The target is an acyl carrier protein from Bacteroidota.

Target sequence: MTERIIAFIRQNLLVGQDEAPIPPDEDLLGSGLVDSIGMMQLIAHLESEYGLKVPPEDLTIENFMTPEAISRYLKARGVQANTAPAPKSPNAP

Starting nanobody, numbered sequentially along the chain: EVQLVESGGGVVQPGGSLRLSCAASGSTISGYVMAWYRQAPGKQRELVALISEVLRIQSADSVKGRFTISRVNAKDTVYLQMNSLRPEDTALYYCYMERMSREGLLEYWGQGTLVTVSS

Predicted complex (target, then binder):
Amino acid sequence: MTERIIAFIRQNLLVGQDEAPIPPDEDLLGSGLVDSIGMMQLIAHLESEYGLKVPPEDLTIENFMTPEAISRYLKARGVQANTAPAPKSPNAP
Amino acid sequence: EVQLVESGGGVVQPGGSLRLSCAASGSTISGYVMAWYRQAPGKQRELVALISEVLRIQSADSVKGRFTISRVNAKDTVYLQMNSLRPEDTALYYCYMERMSREGLLEYWGQGTLVTVSS
Repeated sequence: MTERIIAFIRQNLLVGQDEAPIPPDEDLLGSGLVDSIGMMQLIAHLESEYGLKVPPEDLTIENFMTPEAISRYLKARGVQANTAPAPKSPNAP
Repeated sequence: EVQLVESGGGVVQPGGSLRLSCAASGSTISGYVMAWYRQAPGKQRELVALISEVLRIQSADSVKGRFTISRVNAKDTVYLQMNSLRPEDTALYYCYMERMSREGLLEYWGQGTLVTVSS
């Protein structure tokens, strides 16, 4: 699950060009890798992918700051943990 | 108490322009995503444009090239410059701001300002 979230971020949401690996504990907003528009897009994606609604009270820094935190939140909502190695695409040249 | 107050709505002819303003009180807009939404009669509210805390902009396809969102954090004000207005732009336009917090999503809506595009 965490690796699937990281893959989606890399493919769709990065602010600017960033080819470095994203650690599971990376502060996505604080590092500038993702801005608040990108975070809204990530949340909408997760809602669609897993058929859930994230209520406003759950949209906390604690739940969404890192890929690991997002994974823990989804598991707490009853989403089945299914972590597969994420493809490294796009790769650094 | 946080309040958003829109202004600048009115009646214009097709092809005309309007500039909407939204002034925040009770909070700075710094650190918030600011947005304009609109709701036409009988339709669902739809996003028009967003501007992030780092000035990244997203606009609906129907308004790209015609509408421009901007913000002046020192004035706690967000703007929507609307050019080349069409009858289908007729709607109630709402200012919106949001930010994630420790307690959840902070969101605030304005009361709306009416834009009517007709000959």

All structures and binding outcomes described here come from computation, not measurement.

The first variant carries S101G in CDR3, where the binder's Ser101 forms a backbone-to-backbone hydrogen bond with target Ile61. The calculation shows no preference between it and the starting design, which remains the template. Glycine keeps the bond, which needs no side chain.

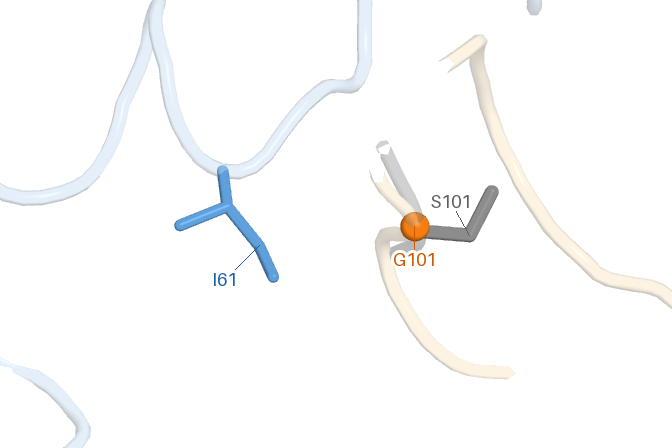
S101G beside target Ile61, with the old side chain in gray, the new one in orange and the target in blue. Throughout, dashed lines are the polar contacts of just the one model drawn; the description keeps to bonds found in a majority of the models.

G104I/L105M alters adjacent CDR3 residues. Gly104 grazes target Pro56, Glu57, Leu59 and Thr60, while Leu105 rests against Pro56 and Leu59 and hydrogen-bonds to both through the backbone. The pair is strongly disfavored by the calculation. No reliable binding arrangement emerges; a branched residue in place of glycine may distort the loop, but the two effects cannot be separated.

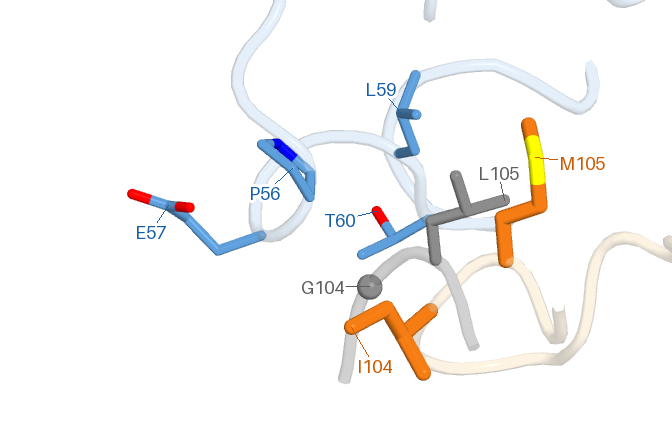
G104I/L105M with target Pro56, Glu57, Leu59 and Thr60.

In R56N/M100V, the replaced CDR2 arginine forms a salt bridge with target Asp35 and contacts Ile37, and the CDR3 methionine lies against target Leu59, Ile61 and Phe64. The result is a large predicted loss, with the binder's placement uncertain. Asparagine lacks the charge for the salt bridge and valine has less reach than methionine, so either could be responsible.

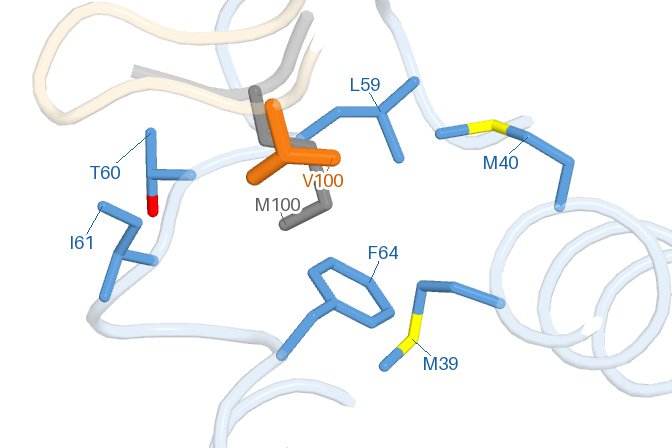
M100V near target Leu59, Ile61 and Phe64.

E53P/R56W changes the same arginine along with CDR2 Glu53, which lies against target Ser36 and hydrogen-bonds to its side chain and backbone. This combination is computed to be highly unfavorable and yields no dependable model of the complex. It plausibly strips CDR2 of polar anchors on both Asp35 and Ser36 of the target.

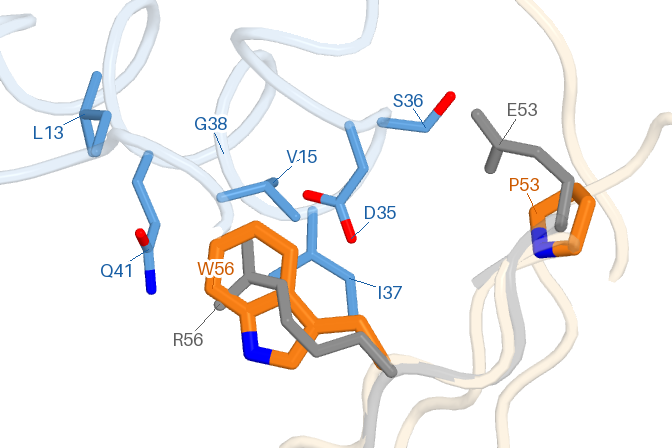
E53P/R56W laid onto the template's pose, near target Asp35, Ser36 and Ile37.

E98V/M100L replaces CDR3 Glu98, which contacts target Met40, and Met100, which touches target Leu59, Ile61 and Phe64. Predicted binding is essentially unchanged, and the template stays. Val98 still meets Met40, while Leu100 touches Leu59 and Thr60. Elsewhere, target Ile37 gains contact with binder Val33 and loses it with Gln58. The gains and losses may simply offset one another.

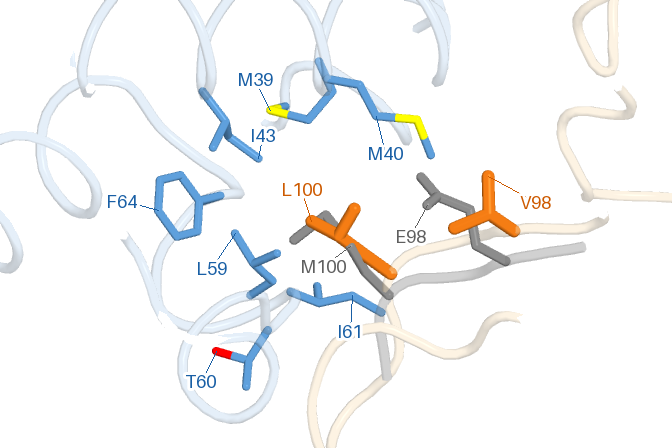
E98V/M100L near target Met40, Leu59, Thr60, Ile61 and Phe64.

E103F affects a CDR3 glutamate that only brushes target Glu57 and Thr60. It is expected neither to help nor to hurt. The phenylalanine is just as peripheral, which probably explains why trading a charge for an aromatic ring matters so little.

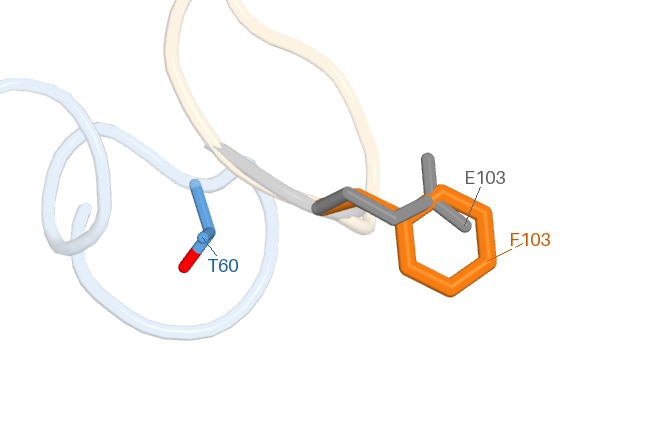
E103F beside target Thr60.

G104P replaces only the CDR3 glycine that skims target Pro56, Glu57, Leu59 and Thr60. The calculation heavily disfavors it and cannot place the binder with confidence. Together with the isoleucine-containing variant, this suggests that the loop needs glycine's flexibility or small size next to the backbone hydrogen bonds of Leu105.

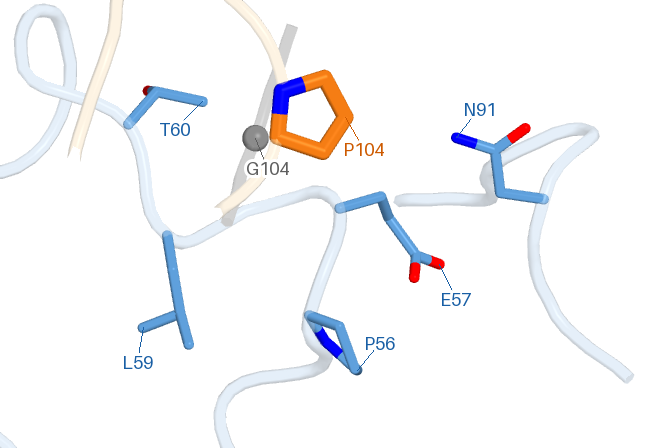
G104P with target Pro56, Glu57, Leu59 and Thr60.

In CDR1, V33L lengthens a side chain that sits against target Ser36 and Met40. The replacement is favored by the calculation, and this variant becomes the template. Leu33 now contacts Ser36 and Ile37, and binder Glu53 gains contact with target Asp35. The longer nonpolar side chain probably fits more snugly against the start of this target helix.

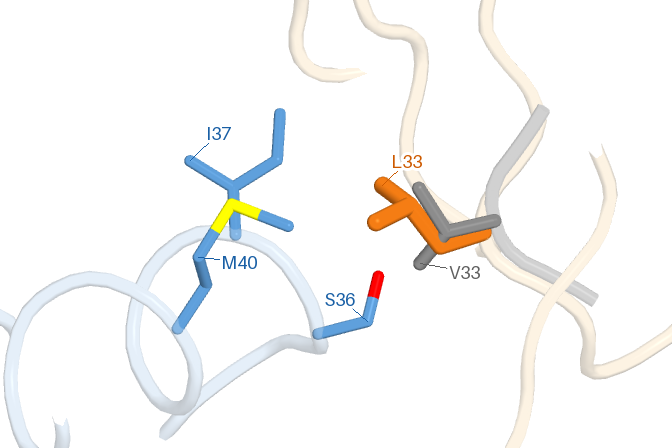
V33L with target Ser36, Ile37 and Met40.

E53S/L105F alters both ends of the interface. Binder Glu53 contacts target Asp35 and hydrogen-bonds to Ser36, and Leu105 lies along target Pro56 and Leu59. The pair is expected to hurt badly, and the modelled complex is unreliable. Serine may be too short to preserve the bonds to Ser36, or phenylalanine too bulky for the leucine's place.

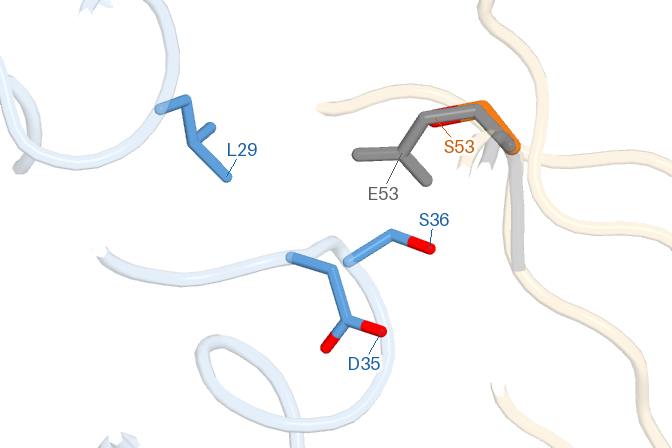
E53S laid onto the template's pose, near target Leu29, Asp35 and Ser36.

M100L/S101G combines two CDR3 replacements seen earlier. In the current template, Met100 touches target Leu59, Thr60, Ile61 and Phe64, and Ser101 bonds to the Ile61 backbone. The outcome is a predicted gain, and both replacements join V33L in the template. Leu100 keeps Leu59, Thr60 and Ile61 but loses Phe64, and Gly101 keeps the hydrogen bond, so the contacts do not explain the gain. Glycine may help the loop settle around the leucine. Neither replacement can be credited alone, since each appeared in a neutral variant of the starting design.

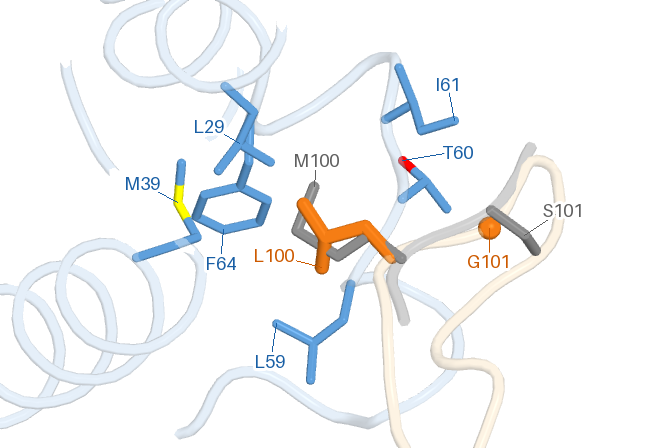
M100L/S101G near target Leu59, Thr60, Ile61 and Phe64.

Q58K introduces a positive charge where the binder's Gln58, at the end of CDR2, rests against target Ile37. The calculation is indifferent to it. Lysine retains that contact, presumably through its aliphatic stem, and gains no salt bridge.

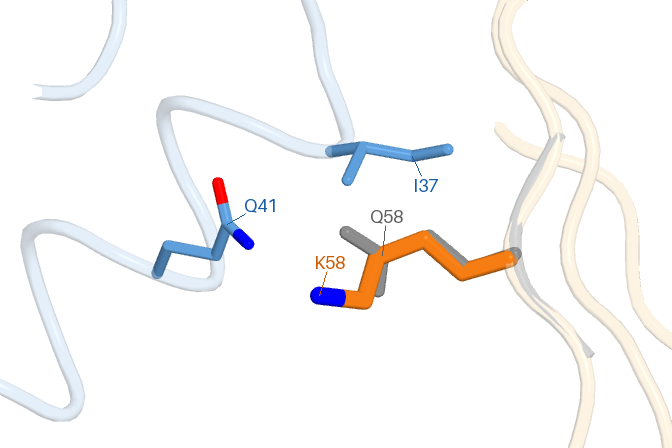
Q58K with target Ile37 and Gln41.

I57V shortens a CDR2 side chain that makes only glancing contact with target Ile37. It is computed to be neutral. Valine is equally marginal, suggesting that the lost carbon contributes little to the interface.

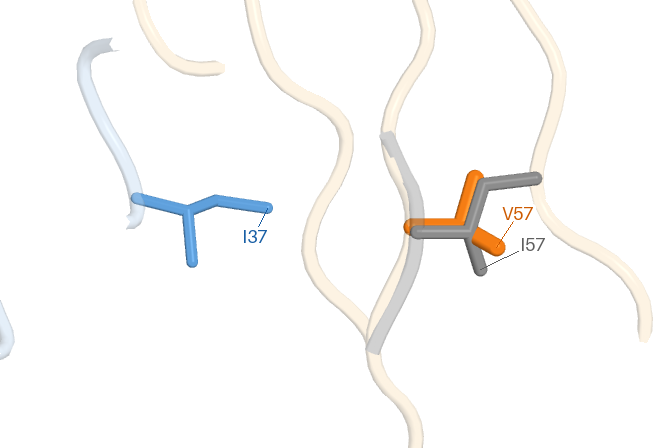
I57V beside target Ile37.

R56F replaces only the CDR2 arginine that lies against target Asp35 and forms a salt bridge with it. A large predicted loss follows, leaving no trustworthy bound structure. All three variants that remove this arginine fare very poorly, and this one isolates the position. The likely reason is that an uncharged residue cannot pair with the target's carboxylate.

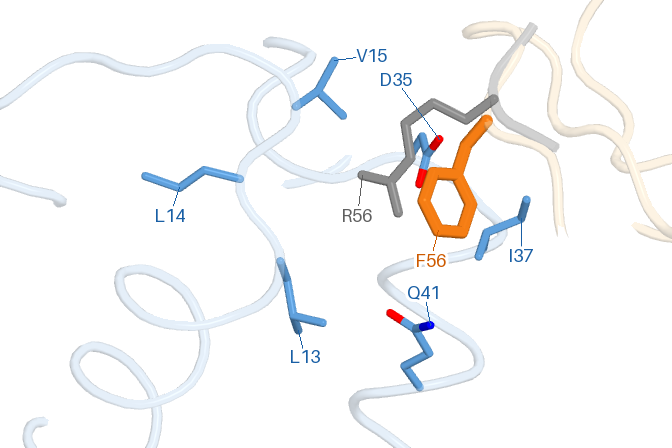
R56F laid onto the template's pose, near target Val15, Asp35 and Ile37.

I57F puts an aromatic ring at the CDR2 position that lightly touches target Ile37. No appreciable change in binding is predicted. Phe57 also stays at the margin, and neighboring Gln58 loses its contact with Ile37 at no evident cost. Position 57 thus appears to tolerate both smaller and larger nonpolar residues.

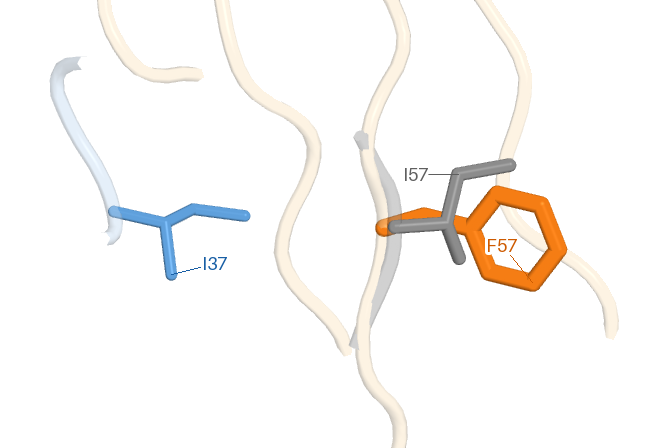
I57F beside target Ile37.

L55G/Q58K changes CDR2 Leu55, which has no persistent contact with the target, and Gln58, which touches target Ile37. The pair is computed to be on a par with the template. Gly55 makes no stable contact either, and Lys58 again meets Ile37, so the interface is much the same.

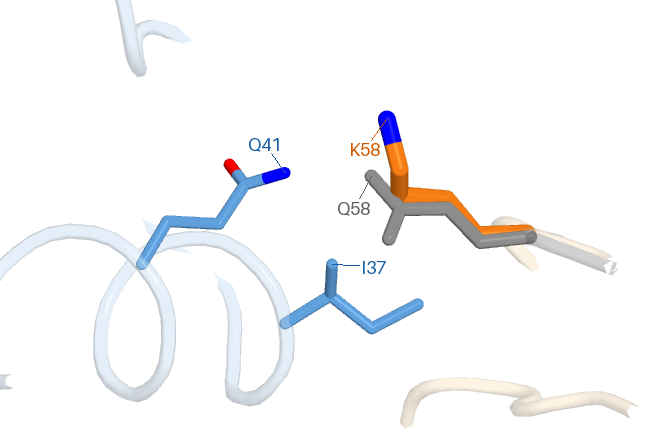
Q58K, from the L55G/Q58K variant, with target Ile37 and Gln41.

L55G alone removes the same CDR2 side chain, which lacks a lasting partner on the target. It is neither favored nor disfavored. Glycine likewise stays clear of the target, and the result suggests that the preceding pair conceals no opposing effects.

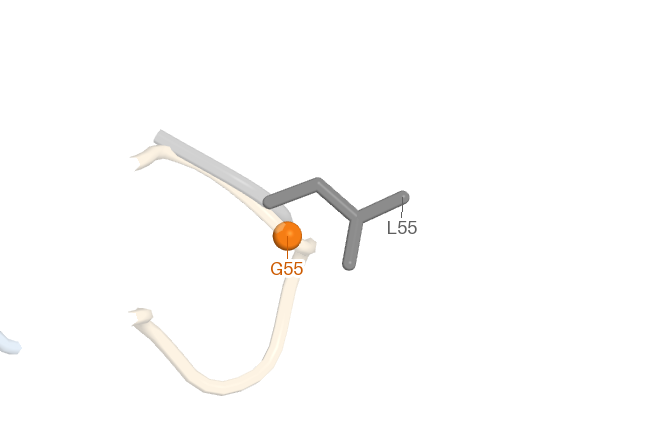
L55G, with no target residue close enough to be drawn.

L105V shortens the CDR3 leucine that lies against target Pro56 and Leu59 and hydrogen-bonds to their backbones. The replacement is computed to be unfavorable and is not retained. Valine keeps both the bonds and the contact partners, so the list of contacts does not account for the loss. Its shorter, beta-branched side chain may cover this nonpolar surface less well.

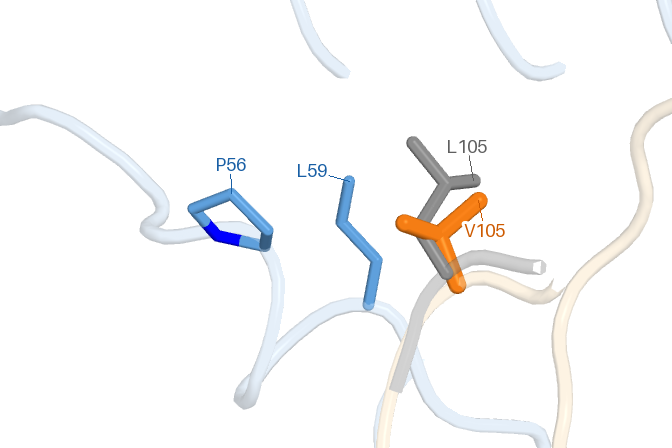
L105V with target Pro56 and Leu59.

V54L extends a CDR2 side chain that contacts target Asp35. Predicted binding stays about level, and the template is kept. Leu54 reaches target Val15 and Gly32 as well as Asp35, but these added contacts may be too exposed to contribute much.

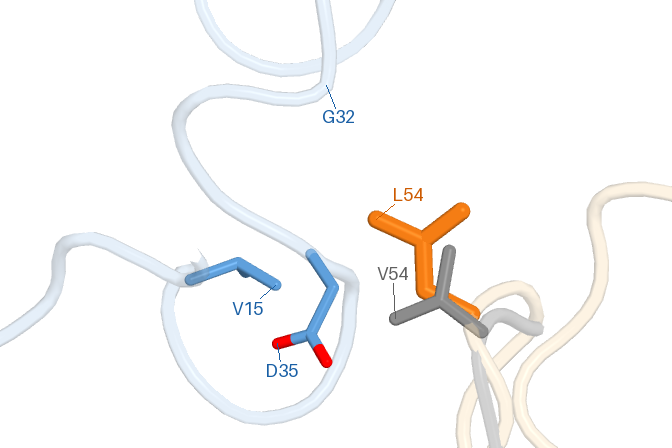
V54L with target Val15, Gly32 and Asp35.

The best design overall is V33L/M100L/S101G. The calculation strongly favors it over the starting nanobody, although its modelled interface is only moderately confident.

Final sequence: EVQLVESGGGVVQPGGSLRLSCAASGSTISGYLMAWYRQAPGKQRELVALISEVLRIQSADSVKGRFTISRVNAKDTVYLQMNSLRPEDTALYYCYMERLGREGLLEYWGQGTLVTVSS

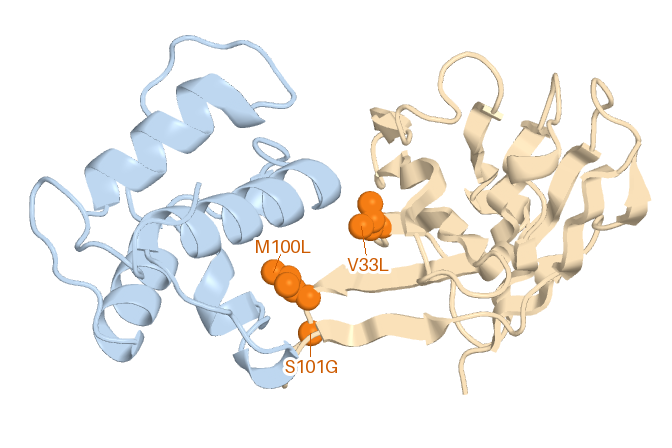
The whole final complex, with the target in pale blue, the binder in pale orange and the side chains that differ from the start as orange spheres.

The predictions favor a binder that engages two patches on this target. At the first, target Asp35 and Ser36 call for polar partners. Binder Arg56 supplies the salt bridge to Asp35, Ser52 hydrogen-bonds to the same residue, and Glu53 bonds to Ser36. The evidence is firmest for Arg56, since Glu53 is replaced only in pairs and Ser52 is untested. The adjoining target Ile37 and Met40 suit nonpolar side chains. In the final model, binder Leu33 and Leu50 cover both, and leucine is preferred to valine at position 33.

At the second patch, target Pro56, Leu59, Thr60 and Ile61 favor a CDR3 that offers backbone hydrogen bonds from positions 101 and 105, together with medium-sized aliphatic side chains. The preferred arrangement has Leu100 paired with Gly101, glycine at 104 and leucine at 105.

The calculations argue against removing the charge at binder position 56, placing proline at 104 or shortening Leu105 to valine. Less specifically, they disfavor the pairs containing proline or serine at 53, valine at 100, isoleucine at 104, or methionine or phenylalanine at 105. Binder positions 54, 55, 57, 58 and 103 tolerate the replacements tried but offer no predicted gain.